# Fitting an antibody to a thioredoxin-like fold

An exposed loop methionine, ringed by antibody light-chain residues, marks this site on an archaeal thioredoxin-like fold domain-containing protein. Every structure and binding effect here is a prediction from computer-built interfaces, not a measurement.

Target: MNVTFFKSKDCPQCPRAQQVLEETIEELGADISVRYVDISTQDGRIEALNSMVMNTPSLVVEEEVYGKDYLLDKSRLKEILAV

Starting antibody Fv: VH: QVQLVQSGAEVKKPGSSVKVSCKASGGTFSKSSFSWVRQAPGQGLEWMGWISLFLRTPNYAQKFQGRVIITADESSNTAYMELNSLKSEDTAVYYCAKPPSGDDSDDDDDNDTDLDIWGQGTMVTVSS VL: DIVLTQTPLSLPVSLGDQASISCRSSQSLSPKRIQKYFHWYLQKPGQSPKLLIYKASERFSGVPDRFSGSGSGTDFTLKISRVEAEDLGVYFCSQTGLGPLVTFGAGTKLELK

Folding the sequences together gives this model.
């Protein structure tokens, strides 16, 4: 499973969201590959707009966009990452 | 509740420009986005473009590319739409509208696209 | 470019009738993305448009349960089980695509016979 995590430099919640994501993947024992995109760069902004990502932190899973309410809640994040 | 209040009606000559304002009040406006939609008399809705205050990136419908400039002033929670080189065909009511921001939804409130709050509209009449 | 085609453009009704309005997209759209970004608006005479149905099937706050939305792929439908006078006006479908870019249908005028 491949997922994309969108972050930015001036994002107070991005470090915690990334930590929760990485911990959740480890706890599930799942074969999940995470790609990281920094929207503070021009290329990152273009990719965010093309993925319908309008805020950070955000996670894209199979063309579905999930925001901080999922990324800061391990049980909700497990629901979307569990096969 | 969040409200969008637009600037007053304008009468313009062909070849001139118009700049319409849209002030958001009654809520939290950081990370907001604003769409501009126009409606010519007796016609349907036509999306012109939008701006994200978070991404600081406007995007425009192809029809208006090169003639429209959408900006925002985060400190005053005001979005602006400037339309240049006006023609009689630009006579319309111009609306600003926004999706939810800062409010929770059942899924994701930060990435929603439904326009749930609309301004009252600004009539722009282009005549000689 | 995505084109949304609404049918009919005019829908004359009597009060109490059932009404059905269709919106078709010119491109096949992913069900996961399209339903999330597909919405219906009602514009009453002299008013701004108002959100009616979001995410294809979710009623906005205060919208009566006689309104229902359905559809996936390229075909979407708005139904009114019993038309009331307050339901008269123009209904617009909308879809948001990549960019993001917003498209509206041409509108369906719900009017008395």
């Amino acid at each position: 499973m491949n997922v994309t995590f969108f972050k930015s430099k001036d994002c107070p919640q991005c470090p915690r969201a990334q930590q929760v994501l990485e911990e959740t993947i480890e706890e599930l024992g799942a074969d999940i590959s995470v790609r990281y995109v920094d929207i503070s760069t021009q290329d990152g902004r273009i990719e965010a707009l093309n993925s319908m990502v309008m805020n950070t932190p955000s996670l894209v899973v199979e063309e579905e966009v999930y925001g901080k309410d999922y990324l800061l809640d391990k049980s909700r994040l497990k629901e979307i990452l569990a096969v | 509740q969040v409200q969008l209040v637009q600037s007053g009606a304008e009468v313009k000559k062909p070849g001139s420009s118009v700049k319409v304002s849209c002030k958001a009040s009654g809520g939290t406006f950081s990370k907001s986005s604003f769409s501009w939609v126009r409606q010519a008399p007796g016609q349907g809705l036509e999306w012109m473009g939008w701006i994200s205050l978070f991404l600081r990136t406007p995007n425009y419908a192809q029809k208006f590319q090169g003639r429209v400039i959408i900006t925002a002033d985060e400190s005053s929670n005001t979005a602006y739409m400037e339309l240049n080189s006006l023609k009689s065909e630009d006579t319309a009511v111009y609306y600003c509208a926004k999706p939810p921001s800062g409010d929770d939804s059942d899924d994701d409130d930060d990435n929603d696209t439904d326009l749930d709050i609309w301004g009252q509209g600004t009539m722009v009449t282009v005549s000689s | 470019d995505i084109v949304l085609t609404q049918t009919p453009l005019s829908l004359p009704v009597s009060l109490g009738d059932q009404a059905s309005i269709s919106c078709r997209s010119s491109q096949s759209l992913s069900p996961k993305r399209i339903q999330k970004y597909f919405h219906w608006y009602l514009q009453k005479p002299g008013q701004s448009p108002k959100l009616l149905i979001y995410k294809a099937s979710e009623r906005f706050s205060g919208v009566p349960d006689r309104f229902s939305g359905s559809g996936s792929g390229t075909d979407f439908t708005l139904k009114i089980s019993r038309v009331e006078a307050e339901d008269l006006g123009v209904y617009f479908c909308s879809q948001t695509g990549l960019g993001p870019l917003v498209t509206f249908g041409a509108g369906t005028k719900l009017e008395l016979k």

HC and LC mark the antibody's heavy and light chains, each numbered sequentially; unprefixed residues belong to the target. Each mutant is built on and compared with the incumbent, the best design so far.

## HC F54E/LC G99R

HC F54, in CDR-H2, rests against I39, N55 and T56, while LC G99, in CDR-L3, grazes L49. The mutant is predicted to destabilize the complex. It cannot be placed reliably, but charges beside hydrophobic side chains are plausibly costly.

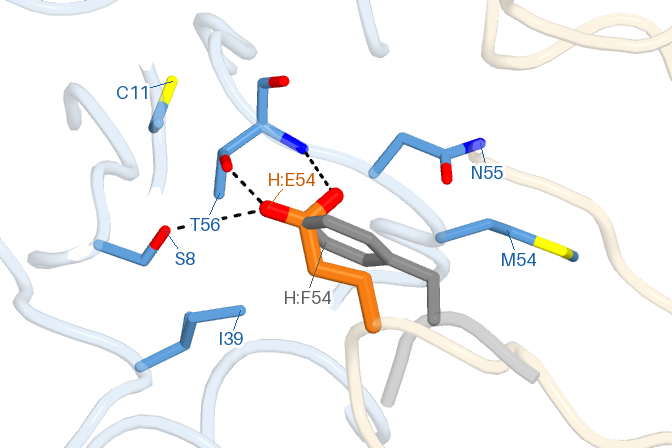
HC F54E near target I39, N55 and T56, with old side chains gray, new ones orange and target residues blue. Each close-up shows one of several predicted models, with close polar atoms joined by dashes; the text follows the consensus of the predictions, so the two can differ.

## LC Y37D/T96F

LC Y37 in CDR-L1 and LC T96 in CDR-L3 both lean on M52, the exposed methionine. Replacing them is predicted to be very harmful. No reliable pose emerges; aspartate may suit methionine poorly, and phenylalanine may crowd it.

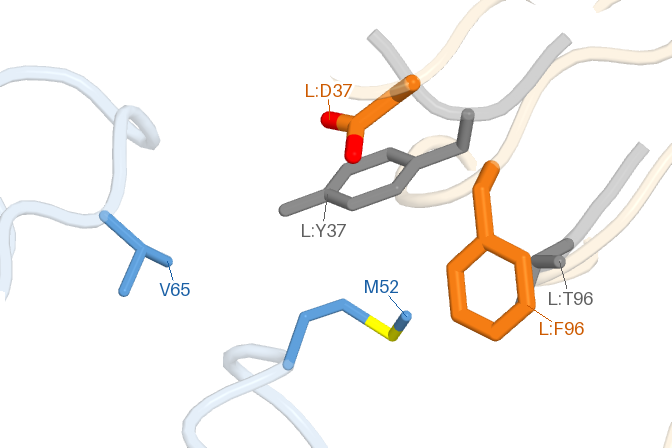
LC Y37D/T96F with target M52 and V65.

## HC S101T/D114A

Neither CDR-H3 residue touches the target consistently. The pair is predicted to be harmful. With the pose uncertain, contacts offer no explanation.

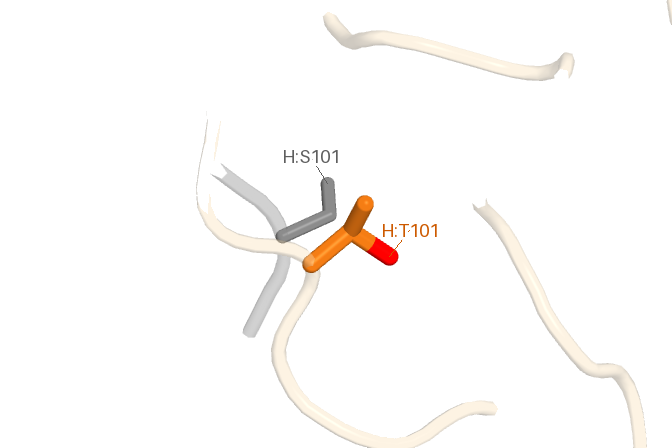
HC S101T, with no target residue close enough to draw.

## HC T57L/D114N

HC T57, in CDR-H2, lies against L49; HC D114 has no lasting contact. These substitutions are predicted to stabilize the complex, giving a new incumbent. HC L57 reaches both R45 and L49, while HC N114 makes no steady contact. Leucine probably covers the helix's nonpolar face better, though its contribution is not isolated.

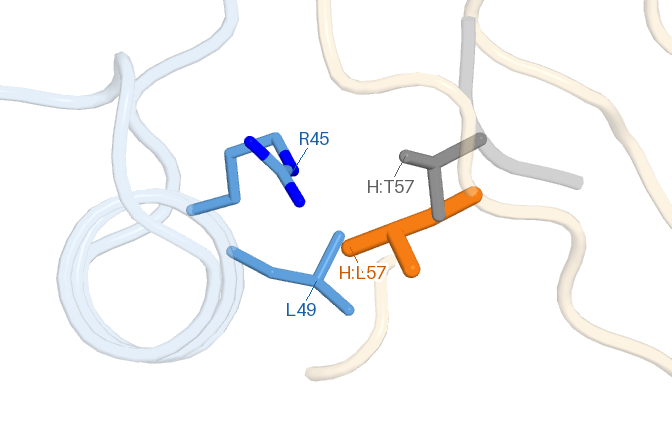
HC T57L with target R45 and L49.

## HC F54H/LC K32Y

HC F54 now touches I39, M54, N55 and T56, and LC K32, in CDR-L1, brushes E64. The prediction is strong destabilization. Histidine only skims S8 and D10, tyrosine only skims E63, and LC R33 loses its hydrogen bond to the E63 backbone. Both patches appear to loosen.

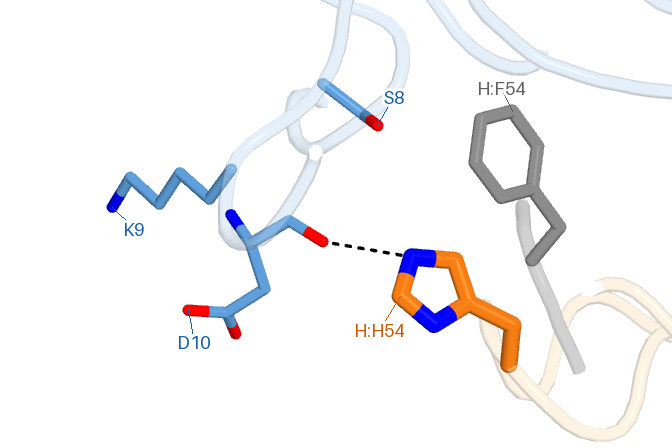
HC F54H with target S8, K9 and D10, the old binder superimposed on the new pose.

## HC L57E/D109T

HC L57 covers R45 and L49, whereas HC D109, in CDR-H3, has no persistent partner. This mutant is predicted to be severely harmful. Glutamate forms a salt bridge with R45 but leaves L49, and threonine finds no contact. An exposed ion pair may be poor compensation for hydrophobic packing.

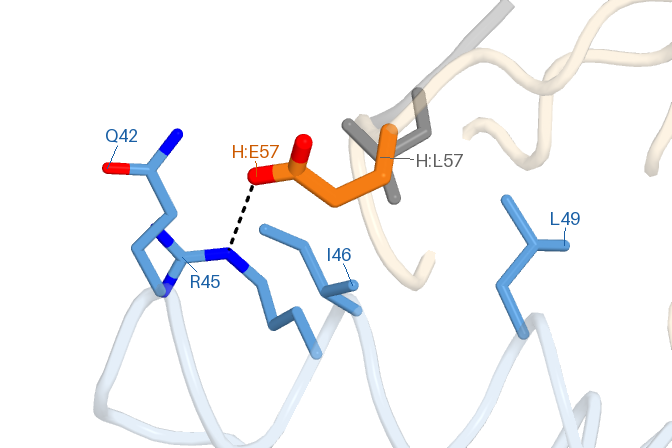
HC L57E with target Q42, R45, I46 and L49.

## HC L53I/LC P100G

HC L53, in CDR-H2, lacks steady contacts; LC P100, in CDR-L3, sits against L49, M52 and M54. The changes are predicted to be helpful and join the incumbent. Isoleucine stays uninvolved, glycine just grazes M52, and LC Y37 leaves M52, while LC R33 gains a salt bridge with E63. Lost packing hardly explains an improvement, but a more flexible loop might let the light chain settle differently.

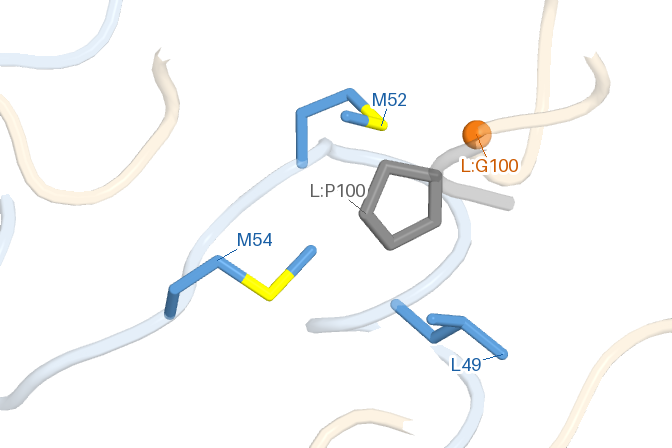
LC P100G with target L49, M52 and M54.

## HC L57Y/LC K32E

HC L57 spans R45, I46 and L49, and LC K32 lies along E64. Together the substitutions are predicted to destabilize the complex. Tyrosine keeps only L49, and glutamate scarcely reaches E64. Reduced helix coverage and an acid facing acids may outweigh a salt bridge gained between HC D110 and K68.

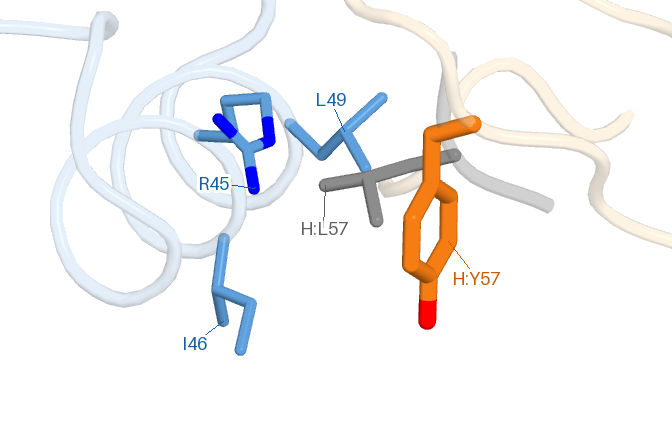
HC L57Y with target R45, I46 and L49.

## LC T96Y/G99V

LC T96 now has no steady contact, and LC G99 lightly touches L49, N50 and M52. A large destabilization is predicted. Tyrosine reaches M52, but valine holds no contact. Both mutants with a ring at LC 96 fare very badly, suggesting limited room, although each carries a second substitution.

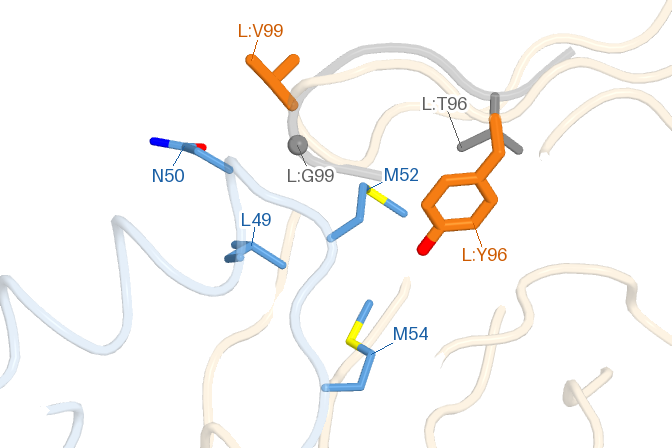
LC T96Y/G99V with target L49, N50, M52 and M54.

## HC D107R/LC G99E

HC D107, in CDR-H3, sits near the like-charged D69; LC G99 skims L49, N50 and M52. The mutant is predicted to be harmful. Arginine removes the repulsion without finding a partner, and glutamate only brushes N50. Arginine, valine and glutamate at LC 99 all accompany losses, so this turn may need glycine.

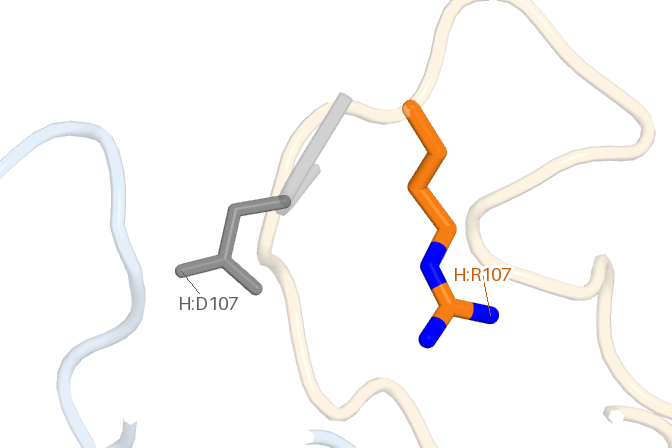
HC D107R, the old binder superimposed on the new pose, with no target residue close enough to draw.

## LC K32R/G100T

LC K32 rests on E64, and LC G100 grazes M52. Changing both is predicted to destabilize the complex. Arginine keeps E64, and threonine restores contact with M52 and M54, but HC D108 approaches the like-charged D69. As with proline, more packing at LC 100 accompanies the weaker prediction, perhaps because the loop is constrained.

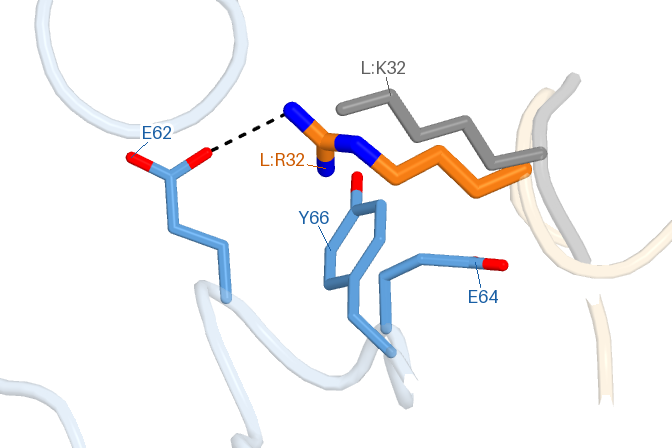
LC K32R with target E62, E64 and Y66.

## HC P58K/LC L101I

HC P58, in CDR-H2, brushes L49; LC L101, in CDR-L3, has no regular partner. The pair is predicted to stabilize the complex and is carried forward. Neither new side chain holds a target contact. However, HC N111 in CDR-H3 trades its hydrogen bond to the M52 backbone for bonds to S58 and the M54 and N55 backbones. The benefit is probably indirect, through loop positioning.

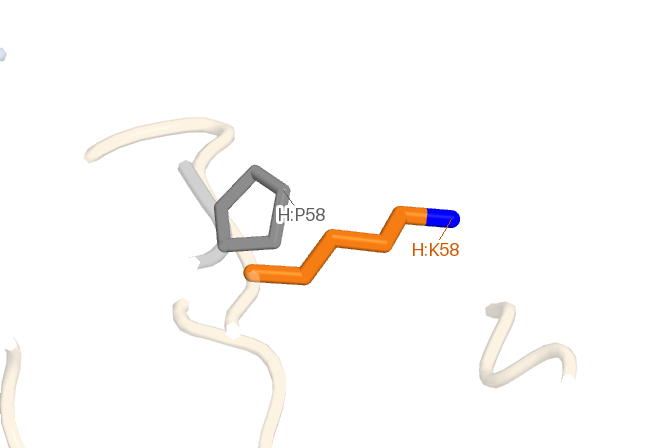
HC P58K, with no target residue close enough to draw.

## LC S30G/K32R

In CDR-L1, LC S30 skims E63 and LC K32 forms a salt bridge with E62. This mutant is predicted to be harmless but no better, so the incumbent stays. Glycine loses the light contact, while arginine touches M52 and pairs with E63. One salt bridge apparently replaces another, hinting that threonine was the larger problem in LC K32R/G100T.

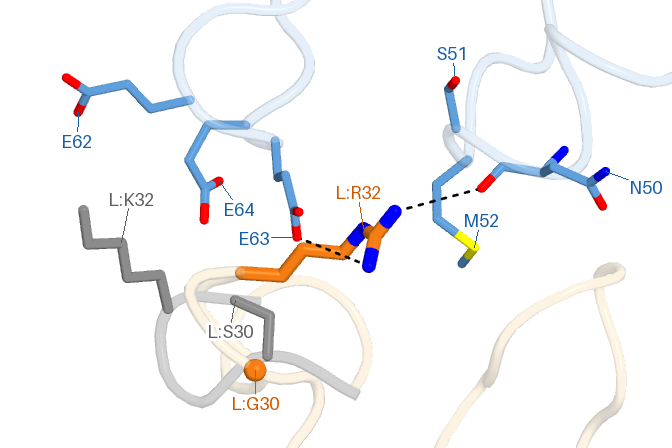
LC S30G/K32R with target M52, E62, E63 and E64.

## HC D110L/LC G100D

HC D110, in CDR-H3, touches N55 and forms a salt bridge with K68; LC G100 brushes L49. The substitutions are predicted to destabilize the complex greatly. Leucine keeps N55 but cannot pair with K68, aspartate presses against L49, and HC L55 loses L49. Breaking an ion pair and putting charge on a hydrophobic surface could both contribute.

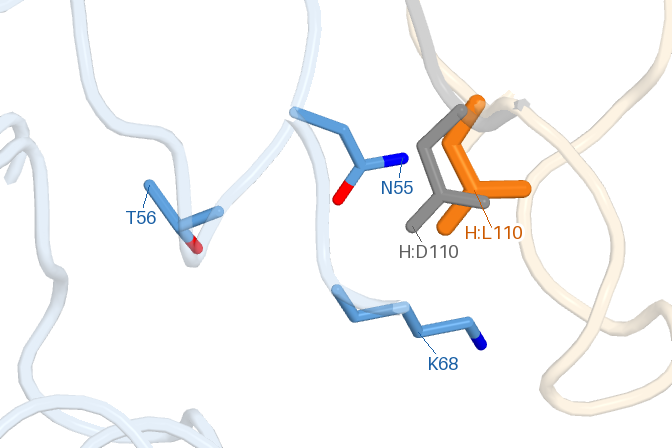
HC D110L with target N55, T56 and K68.

## HC F54S/L55I

HC F54 contacts I39, N55 and T56, while HC L55 touches L49 and hydrogen-bonds to R45 through its own backbone. The predicted effect is harmful. Serine hydrogen-bonds to N55, isoleucine shifts to I39, M54 and N55, and HC L57 loses I46. CDR-H2 seems to give up some of its hold on the helix as well as its ring.

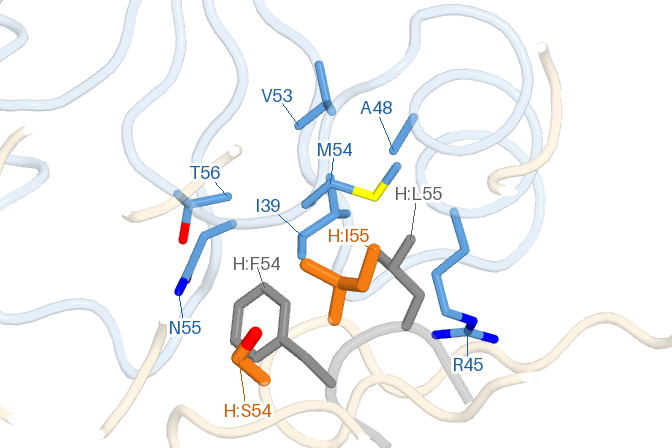
HC F54S/L55I with target I39, R45, M54, N55 and T56.

## HC F54H/L57Y

HC F54 lies on I39, N55 and T56, and HC L57 on R45, I46 and L49. This combination is predicted to destabilize the complex. Histidine hydrogen-bonds to N55 and T56 but loses I39, tyrosine again keeps only L49, and HC D109 nears D69. The new hydrogen bonds apparently do not repay the lost nonpolar contact.

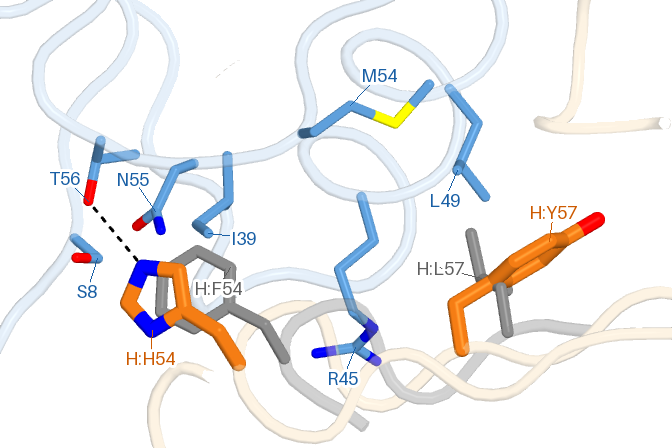
HC F54H/L57Y with target I39, R45, L49, N55 and T56.

## What this target wants

The best design carries HC L53I/T57L/P58K/D114N and LC P100G/L101I. It has a confidently modelled interface and is predicted to be far more stable in complex than the starting antibody.

Final antibody: VH: QVQLVQSGAEVKKPGSSVKVSCKASGGTFSKSSFSWVRQAPGQGLEWMGWISIFLRLKNYAQKFQGRVIITADESSNTAYMELNSLKSEDTAVYYCAKPPSGDDSDDDDDNDTNLDIWGQGTMVTVSS VL: DIVLTQTPLSLPVSLGDQASISCRSSQSLSPKRIQKYFHWYLQKPGQSPKLLIYKASERFSGVPDRFSGSGSGTDFTLKISRVEAEDLGVYFCSQTGLGGIVTFGAGTKLELK

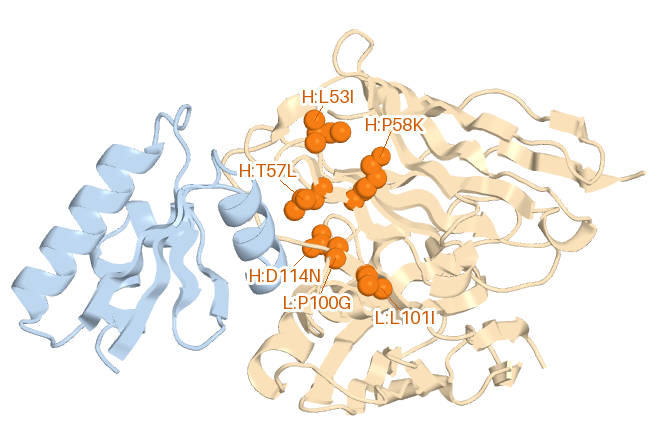
The final complex, target pale blue and antibody pale orange, with side chains that differ from the start as orange spheres.

The predictions favor a hydrophobic CDR-H2: HC W50 over L49 and M54, phenylalanine at HC 54 against I39, N55 and T56, and leucines at HC 55 and 57 along the helix bearing R45 and L49. In CDR-H3, they favor keeping an acid at HC 110 for K68, and asparagine at HC 111 for S58 and the M54 and N55 backbones.

On the light chain, the favored arrangement has lysine or arginine at LC 32 facing E62 or E63, with LC R33 and LC K36 hydrogen-bonding to the E63 and V65 backbones. LC Y37 and LC L98 flank M52, and glycines occupy LC 99 and 100.

The predictions disfavor polar replacements at HC 54, glutamate or tyrosine at HC 57, rings at LC 96, and added bulk or charge at LC 99 and 100. Because every substitution comes paired with another, these preferences remain inferences.